Side-chain swaps in a nanobody against a DUF6664 protein

The target is a DUF6664 family protein from Eubacteriales, and the sequence used here may be just one domain of it. The site is almost entirely helical. It includes acidic residues, nonpolar and aromatic side chains, and several glutamines.

Target sequence: MSYSKDSQDFVLNNLVKRVEELFGEIDSDIATNLLHSNEEYSKLYYRLIEIQQQYPAVQKAVDGEGGVSLNKDEHKALIEYLRVYEETDSMERLEAYFQGHADCMAYLKRISAL

Starting nanobody: QVQLVESGGGLVRPGGSLRLSCAASGSISNFMYMGWYRQAPGKQRELVARIYIDDSTSYADSVKGRFTISRDNAKNAVYLQMNSLKPEDTAVYYCNAKSISDRGREYWGQGTQVTVSS

The two are predicted to dock like this:
């Protein structure tokens, strides 16, 4: 039995859509696991919240709602927020990379290809 | 996939109270924050109240002392107790949640109408 191009495209598009819908949960689980298992990540993550609580102007700026004016101290706080945010993002991306390897290994074991 | 389901809106007299509820369905204890925005006719949507994963909170200045946000982690639910309501509080109130991760999604409810009038 030969596959039509339209049938193959439909199957692939459905798989991609399902993976994209699931990835938000996977991504969130990665960050949650880091929050509970990685002390450095946890300190950085809570620093993001602390900055937003201490500097309401920074909170408004990162929410992207309307215009904001920042004085010098608020601008320094925003810079710190962005730096810390980038570091937590980097840690999450590294964890996601290794999670992909782990998932591949688990799948191969499940189908007896190892 | 996450769905936010809101309840508790309605019509109330000035000085009255309402309690809004929002529950997240699906796989979900993983929000950086949950909270409430509102949008009155002809105005931009504004943050009303937010509760973060560490239980710290933020409130709009216009609602401080009158509104209280709280959370039930076991149910992934957030509540907004609104006391001393004023006509200025009339708006559509939207539940909002942001996933803990940088690539996490922001989720919005459909909105619930709160009308404060005589």
């Amino acid at each position: 039995m030969s596959y039509s191009k339209d049938s193959q495209d439909f199957v692939l598009n459905n798989l991609v859509k399902r993976v994209e819908e699931l990835f938000g949960e996977i991504d969130s689980d990665i960050a949650t696991n880091l929050l509970h298992s990685n002390e450095e990540y946890s300190k950085l993550y809570y620093r993001l919240i602390e900055i937003q609580q201490q500097y309401p102007a920074v909170q408004k700026a990162v929410d992207g709602e309307g215009g904001v004016s920042l004085n010098k101290d608020e601008h320094k706080a925003l810079i710190e927020y962005l730096r810390v945010y980038e570091e937590t993002d980097s840690m999450e991306r590294l964890e996601a990379y290794f999670q992909g390897h782990a998932d591949c290994m688990a799948y191969l074991k499940r189908i007896s290809a190892l | 996939q996450v769905q936010l389901v809101e309840s508790g809106g309605g019509l109330v007299r000035p000085g009255g109270s309402l309690r809004l509820s929002c529950a997240a369905s699906g796989s979900i204890s993983n929000f950086m924050y949950m909270g409430w925005y509102r949008q009155a006719p002809g105005k931009q949507r504004e943050l009303v109240a937010r509760i973060y994963i560490d239980d710290s909170t933020s409130y709009a200045d216009s609602v401080k002392g009158r509104f209280t946000i709280s959370r039930d982690n076991a149910k992934n639910a957030v509540y907004l107790q609104m006391n001393s309501l004023k006509p200025e509080d009339t708006a559509v109130y939207y539940c909002n949640a942001k996933s803990i991760s940088d690539r996490g999604r922001e989720y919005w409810g459909q909105g619930t109408q709160v009308t404060v009038s005589s």

Numbering runs sequentially along each chain and follows no antibody scheme. All structures and outcomes here are computed, so each change in binding is a prediction, not a measurement. Each candidate is built from and compared with the reference, the best design up to that point, beginning with the starting nanobody. Swaps are always in the binder.

The first candidate combines M32Y in CDR1 with R105K in CDR3. Binder M32 rests against target Y45, while R105 only grazes target E20, E21 and G24. Predicted binding is sharply reduced, and the model cannot place the nanobody with confidence. A rigid tyrosine may fit poorly where a flexible methionine lay, but the two swaps cannot be separated.

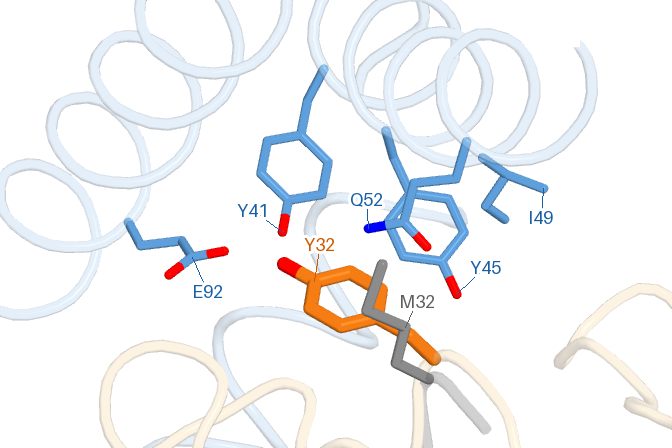
M32Y beside target Y41, Y45 and I49, with the old side chain in gray, the new one in orange and target residues in blue. Throughout, dashed lines are the polar contacts of just the one model drawn; only those that persist from model to model count as bonds in the text.

Next comes R50L, in CDR2, where the arginine forms a salt bridge with target D63. By the model, this candidate is far less likely to bind, and no reliable pose emerges. Leucine is shorter and uncharged, so the loss of the pairing with D63 is the likely cause.

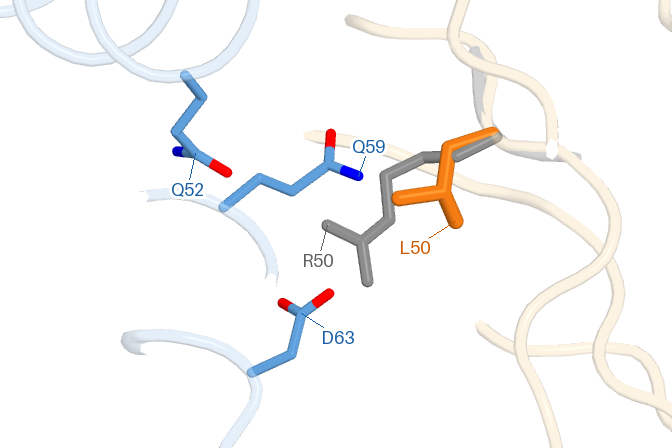
R50L laid onto the reference pose, with target Q52, Q59 and D63.

N30Y and Y52V come together. In CDR1, N30 hydrogen-bonds to target S28 and T32. In CDR2, Y52 lies against target I49, Q52 and Q53 and hydrogen-bonds to Q52 and Q59. Computed binding goes down steeply, leaving the pose uncertain. Valine has neither the ring's broad face nor its hydroxyl, a plausible cost, although N30Y may contribute.

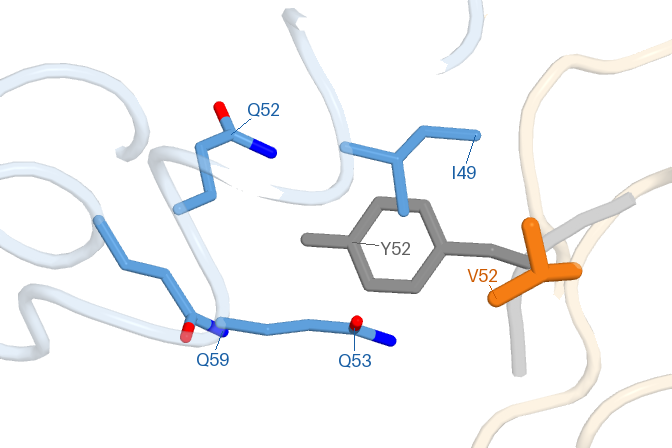
Y52V with target I49, Q52, Q53 and Q59.

S27D changes a CDR1 serine that has no lasting contact with the target. The candidate is expected to be a weaker binder, and it has no dependable pose. The old contacts do not explain this, but target E25 is nearby and may repel the added negative charge.

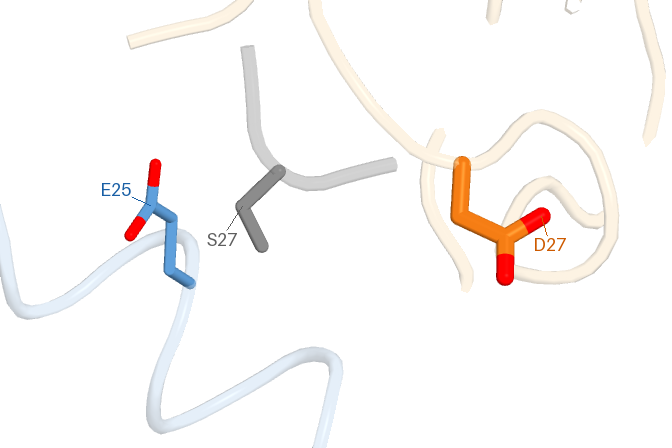
S27D laid onto the reference pose, near target E25.

Another candidate pairs I53G in CDR2 with R105N. Binder I53 brushes target L35, Y45, Y46 and I49, and R105 lightly touches target E20, E21 and G24. The result is inferior by the score. G53 keeps only faint contact with target Y46 and I49, N105 only with target G24, and binder Y52 loses its hydrogen bond to target Q59. Glycine may loosen the loop, or the missing positive charge may matter beside the glutamates.

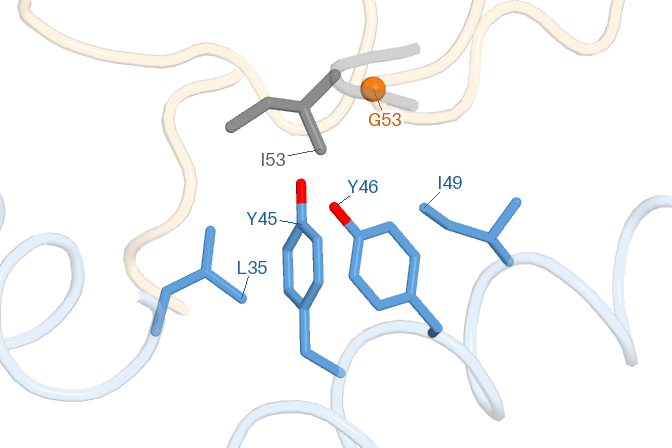
I53G with target L35, Y45, Y46 and I49.

S58R replaces a CDR2 serine that hydrogen-bonds to target Q53. Predicted binding is greatly reduced, with no trustworthy placement of the nanobody. Arginine is much longer than serine and probably cannot be accommodated here, even on a target rich in acids.

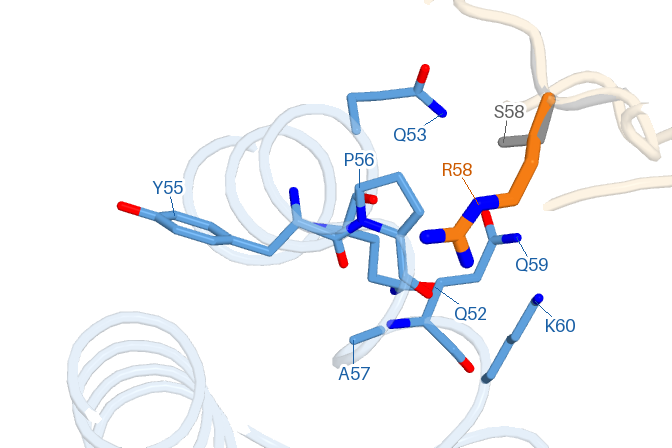
S58R laid onto the reference pose, with target residues including Q52, Q53, Q59 and K60.

Y52T is tried with R105Q. The tyrosine is the one spanning target I49, Q52, Q53 and Q59, and the arginine sits loosely by target E20, E21 and G24. The model rates this candidate much less likely to bind and settles on no clear pose. Threonine keeps a hydroxyl but probably holds it too close to the backbone to stand in for tyrosine. The share due to R105Q is unknown.

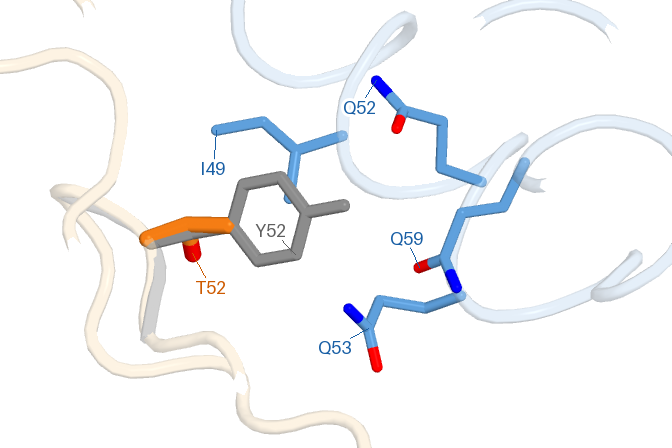
Y52T laid onto the reference pose, with target I49, Q52, Q53 and Q59.

Y52K and S56N both alter CDR2, where Y52 covers target I49 and the neighboring glutamines and S56 sits against target Q53. A far weaker binder is expected, and the pose is again unresolved. Lysine has length but no flat surface to lay over I49. Each of these ring removals comes with a second swap, yet together they suggest that position 52 needs an aromatic residue.

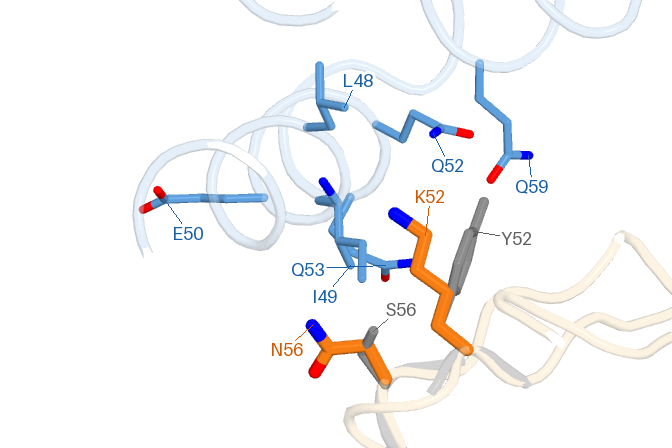
Y52K and S56N laid onto the reference pose, with target residues including I49, Q52, Q53 and Q59.

The next pair is Y52W and S101R. Y52 has its contacts with target I49, Q52, Q53 and Q59, while S101, in CDR3, touches and hydrogen-bonds to target D27. Predicted binding is improved, and this candidate becomes the reference. W52 lies on target I49 and Q52 without the tyrosine's hydrogen bonds, and the backbone of binder T57 gains one to target Q53. R101 reaches target A31 and Y85, hydrogen-bonds to T88 and forms a salt bridge with E92. Either the larger ring or the new charge pair could account for the gain.

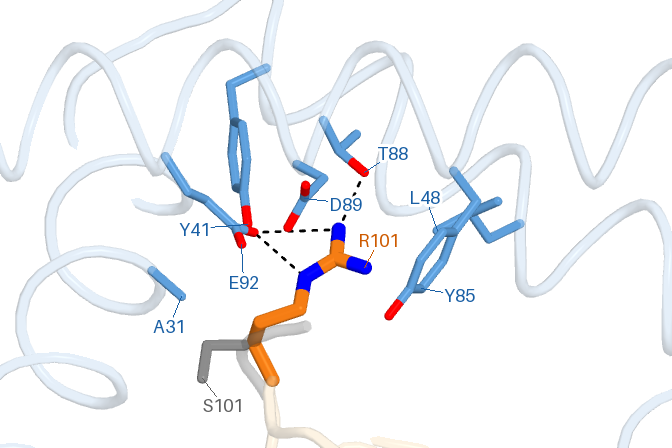
S101R with target residues including A31, Y85, T88 and E92.

S58T is then combined with D102P. Binder S58 hydrogen-bonds to target Q53. D102, in CDR3, contacted target Y85 in the starting design but now only grazes target D27. Computed binding goes up, and both swaps are carried forward. T58 just brushes target Q53 and Q59, whereas P102 nestles against target Y45, L48 and Y85.

Other contacts shift too. Binder S27, I28 and I100 pick up packing with target E25, G24 and T32, respectively. Binder N30 loses its bond to target T32, and binder D54 and I100 lose their packing with target I49 and Y45. Proline plausibly suits its nonpolar surroundings, stiffens the loop and removes an acid near target acids, though its effect is not isolated from that of S58T.

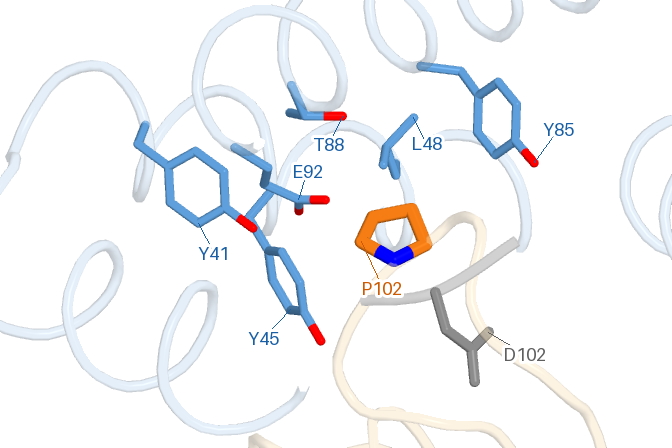
D102P with target residues including Y45, L48 and Y85, the old binder laid onto the new pose.

R50Y replaces the arginine paired with target D63. By the score the candidate is inferior, so the arginine stays. Y50 makes only glancing contact with target Q59. Elsewhere, binder M32 gains packing on target I49, binder Y33 a hydrogen bond to target Q59, and binder R45 a salt bridge with target E65. These apparently do not compensate. Leucine and tyrosine, each tested alone, both point to the value of a positive charge facing D63.

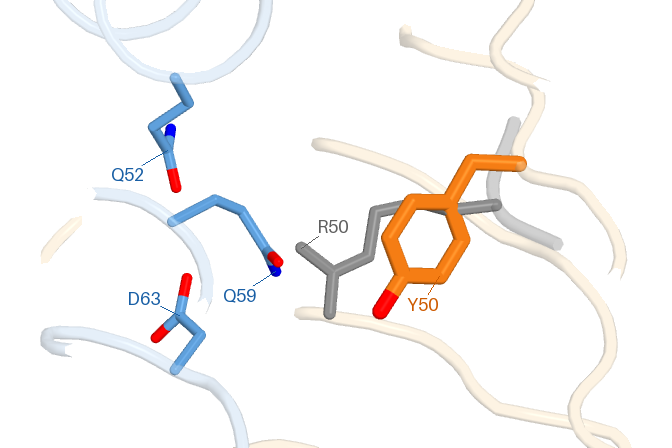
R50Y with target Q52, Q59 and D63.

R101S restores the original serine. In the current reference, R101 lies against target D27 and E92 and forms salt bridges with D27, D89 and E92. The candidate is expected to be a stronger binder and takes over as the reference. S101 hydrogen-bonds to target E92. Binder M32 gains packing on target I49, binder T58 a hydrogen bond to target Q59, and binder R103 one to the backbone of target Y85.

Salt bridges evidently do not guarantee a better prediction. With binder R103 able to serve the same acidic patch, a second arginine may crowd it, at least in a loop that carries P102.

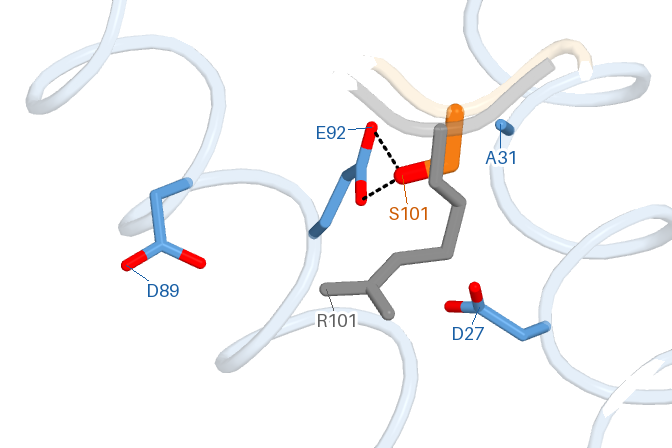
R101S with target D27, A31, D89 and E92.

S27A and N30Y both lie in CDR1. S27 now touches and hydrogen-bonds to target E25, while N30 has only slight contact with target S28 and T32. Predicted binding is essentially unchanged, and the reference stands. A27 still touches target E25, and Y30 rests on target T32. The lost bond may be minor or offset by the new packing. That N30Y is tolerated here also casts suspicion on Y52V in their earlier pairing.

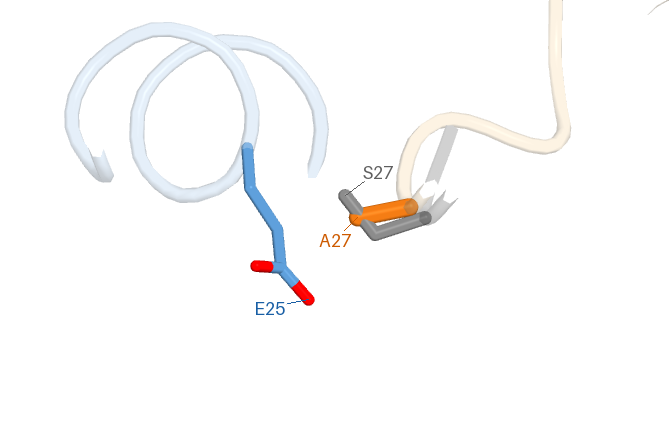
S27A beside target E25.

I28R in CDR1 comes with S99N in CDR3. Binder I28 sits against target G24, E25 and S28, and S99 skims target D27. Computed binding stays about level, so neither swap is kept. R28 forms salt bridges with target E25 and D29, N99 grazes target G24 and S28, and binder S27 loses its hold on target E25. This looks like an even exchange of packing and a hydrogen bond for charge pairs.

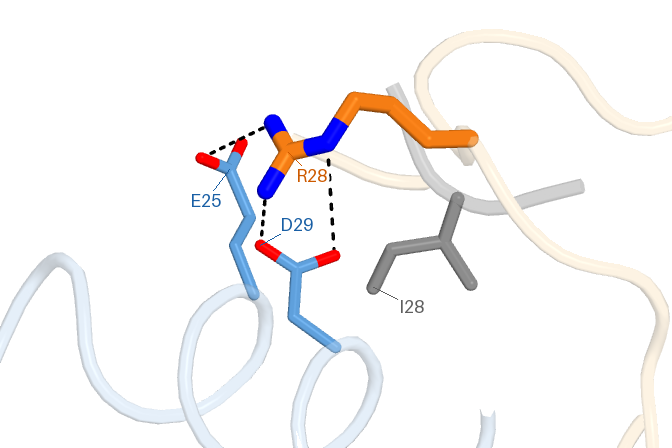
I28R with target E25 and D29, the old binder laid onto the new pose.

Another candidate joins T58N to S101R. Binder T58 hydrogen-bonds to target Q53 and Q59, and S101 to target E92. This design is far inferior by the score. N58 bonds only to target Q53, while R101 again pairs with target D27, D89 and E92. Binder R50 loses its salt bridge to target D63, binder T57 its backbone bond to target Q53, and binder I100 its packing on target L35. Binder Y33 and K98 now engage D63, and W52 touches target Q53, apparently without making up the difference. The drop fits the preference for serine at 101 in this loop, but T58N may add to it.

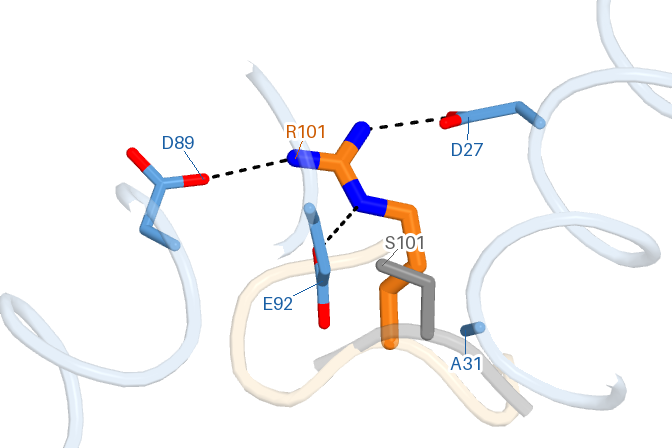
S101R with target D27, A31, D89 and E92.

R103K changes a well-connected CDR3 residue. The arginine packs against target Y85, T88 and D89, hydrogen-bonds to the backbones of Y85 and T88 and to the T88 side chain, and forms salt bridges with D89 and E92. By the model, the candidate is about as likely to bind as the reference, which is retained. K103 lies against target Y85, D89 and E92 and pairs with D27 and E92. A long, positive side chain seems to matter more than the exact hydrogen bonds.

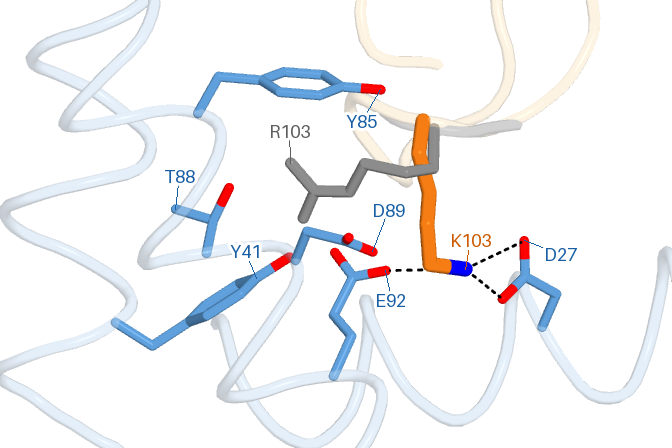
R103K with target residues including D27, Y85, T88, D89 and E92.

W52Y is paired with K98R in CDR3. W52 rests on target I49 and Q52, and K98 has no consistent target contact. Predicted binding hardly moves, and the swaps are not adopted. Y52 packs against target I49 and hydrogen-bonds to Q52, while R98 also makes no lasting contact. Binder I100 regains packing on target Y45, but binder S56 and T58 lose their bonds to target Q53 and Q59, respectively. Either ring appears adequate in this background.

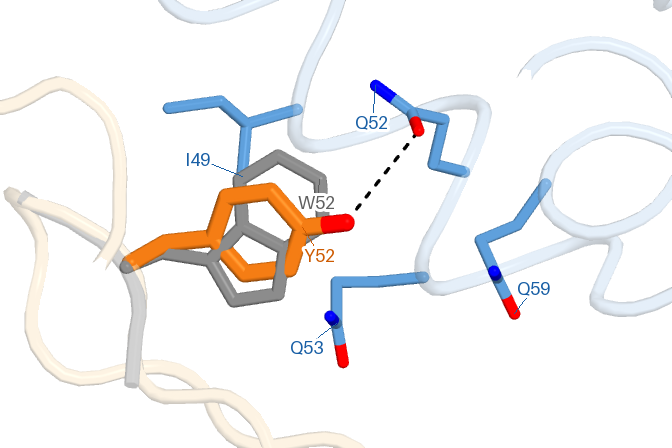
W52Y with target I49, Q52, Q53 and Q59.

The best design overall is the one produced by R101S, which differs from the start by Y52W, S58T and D102P. Its predicted binding is greatly improved over the starting nanobody, and its interface is modelled with confidence.

Final nanobody: QVQLVESGGGLVRPGGSLRLSCAASGSISNFMYMGWYRQAPGKQRELVARIWIDDSTTYADSVKGRFTISRDNAKNAVYLQMNSLKPEDTAVYYCNAKSISPRGREYWGQGTQVTVSS

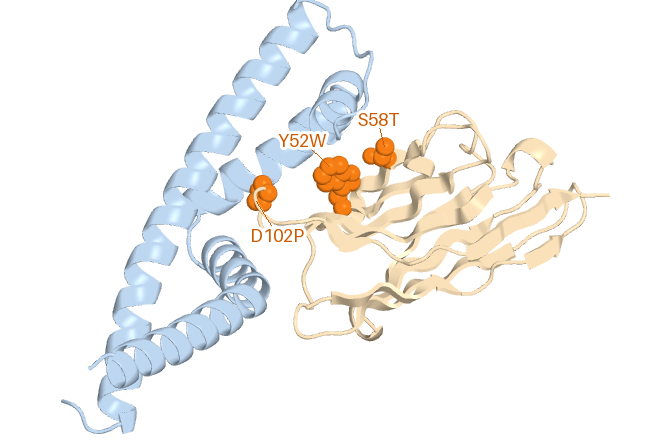
The final complex, with the target in pale blue, the binder in pale orange and side chains that differ from the start as orange spheres.

On this target, the predictions favor an interface carried by CDR2 and CDR3. In CDR2, they favor arginine at binder position 50 facing target D63, tryptophan or tyrosine at 52 over target I49 and Q52, and a small hydroxyl-bearing residue at 58 beside target Q53. In CDR3, the favored arrangement has I100 against target L35, serine at 101, proline at 102 among target Y45, L48 and Y85, and arginine or lysine at 103 by the acidic patch around target E92. Binder I100 is never varied, and the proline arrives with another swap, so their individual contributions are less certain.

CDR1 appears more tolerant at positions 27, 28 and 30, although the predictions argue against aspartate at 27, near target E25. They also disfavor leucine or tyrosine at 50, arginine at 58, and arginine at 101 once proline occupies 102. On the evidence of paired swaps only, they favor keeping the ring at 52 and leaving binder M32, I53 and R105 as they are.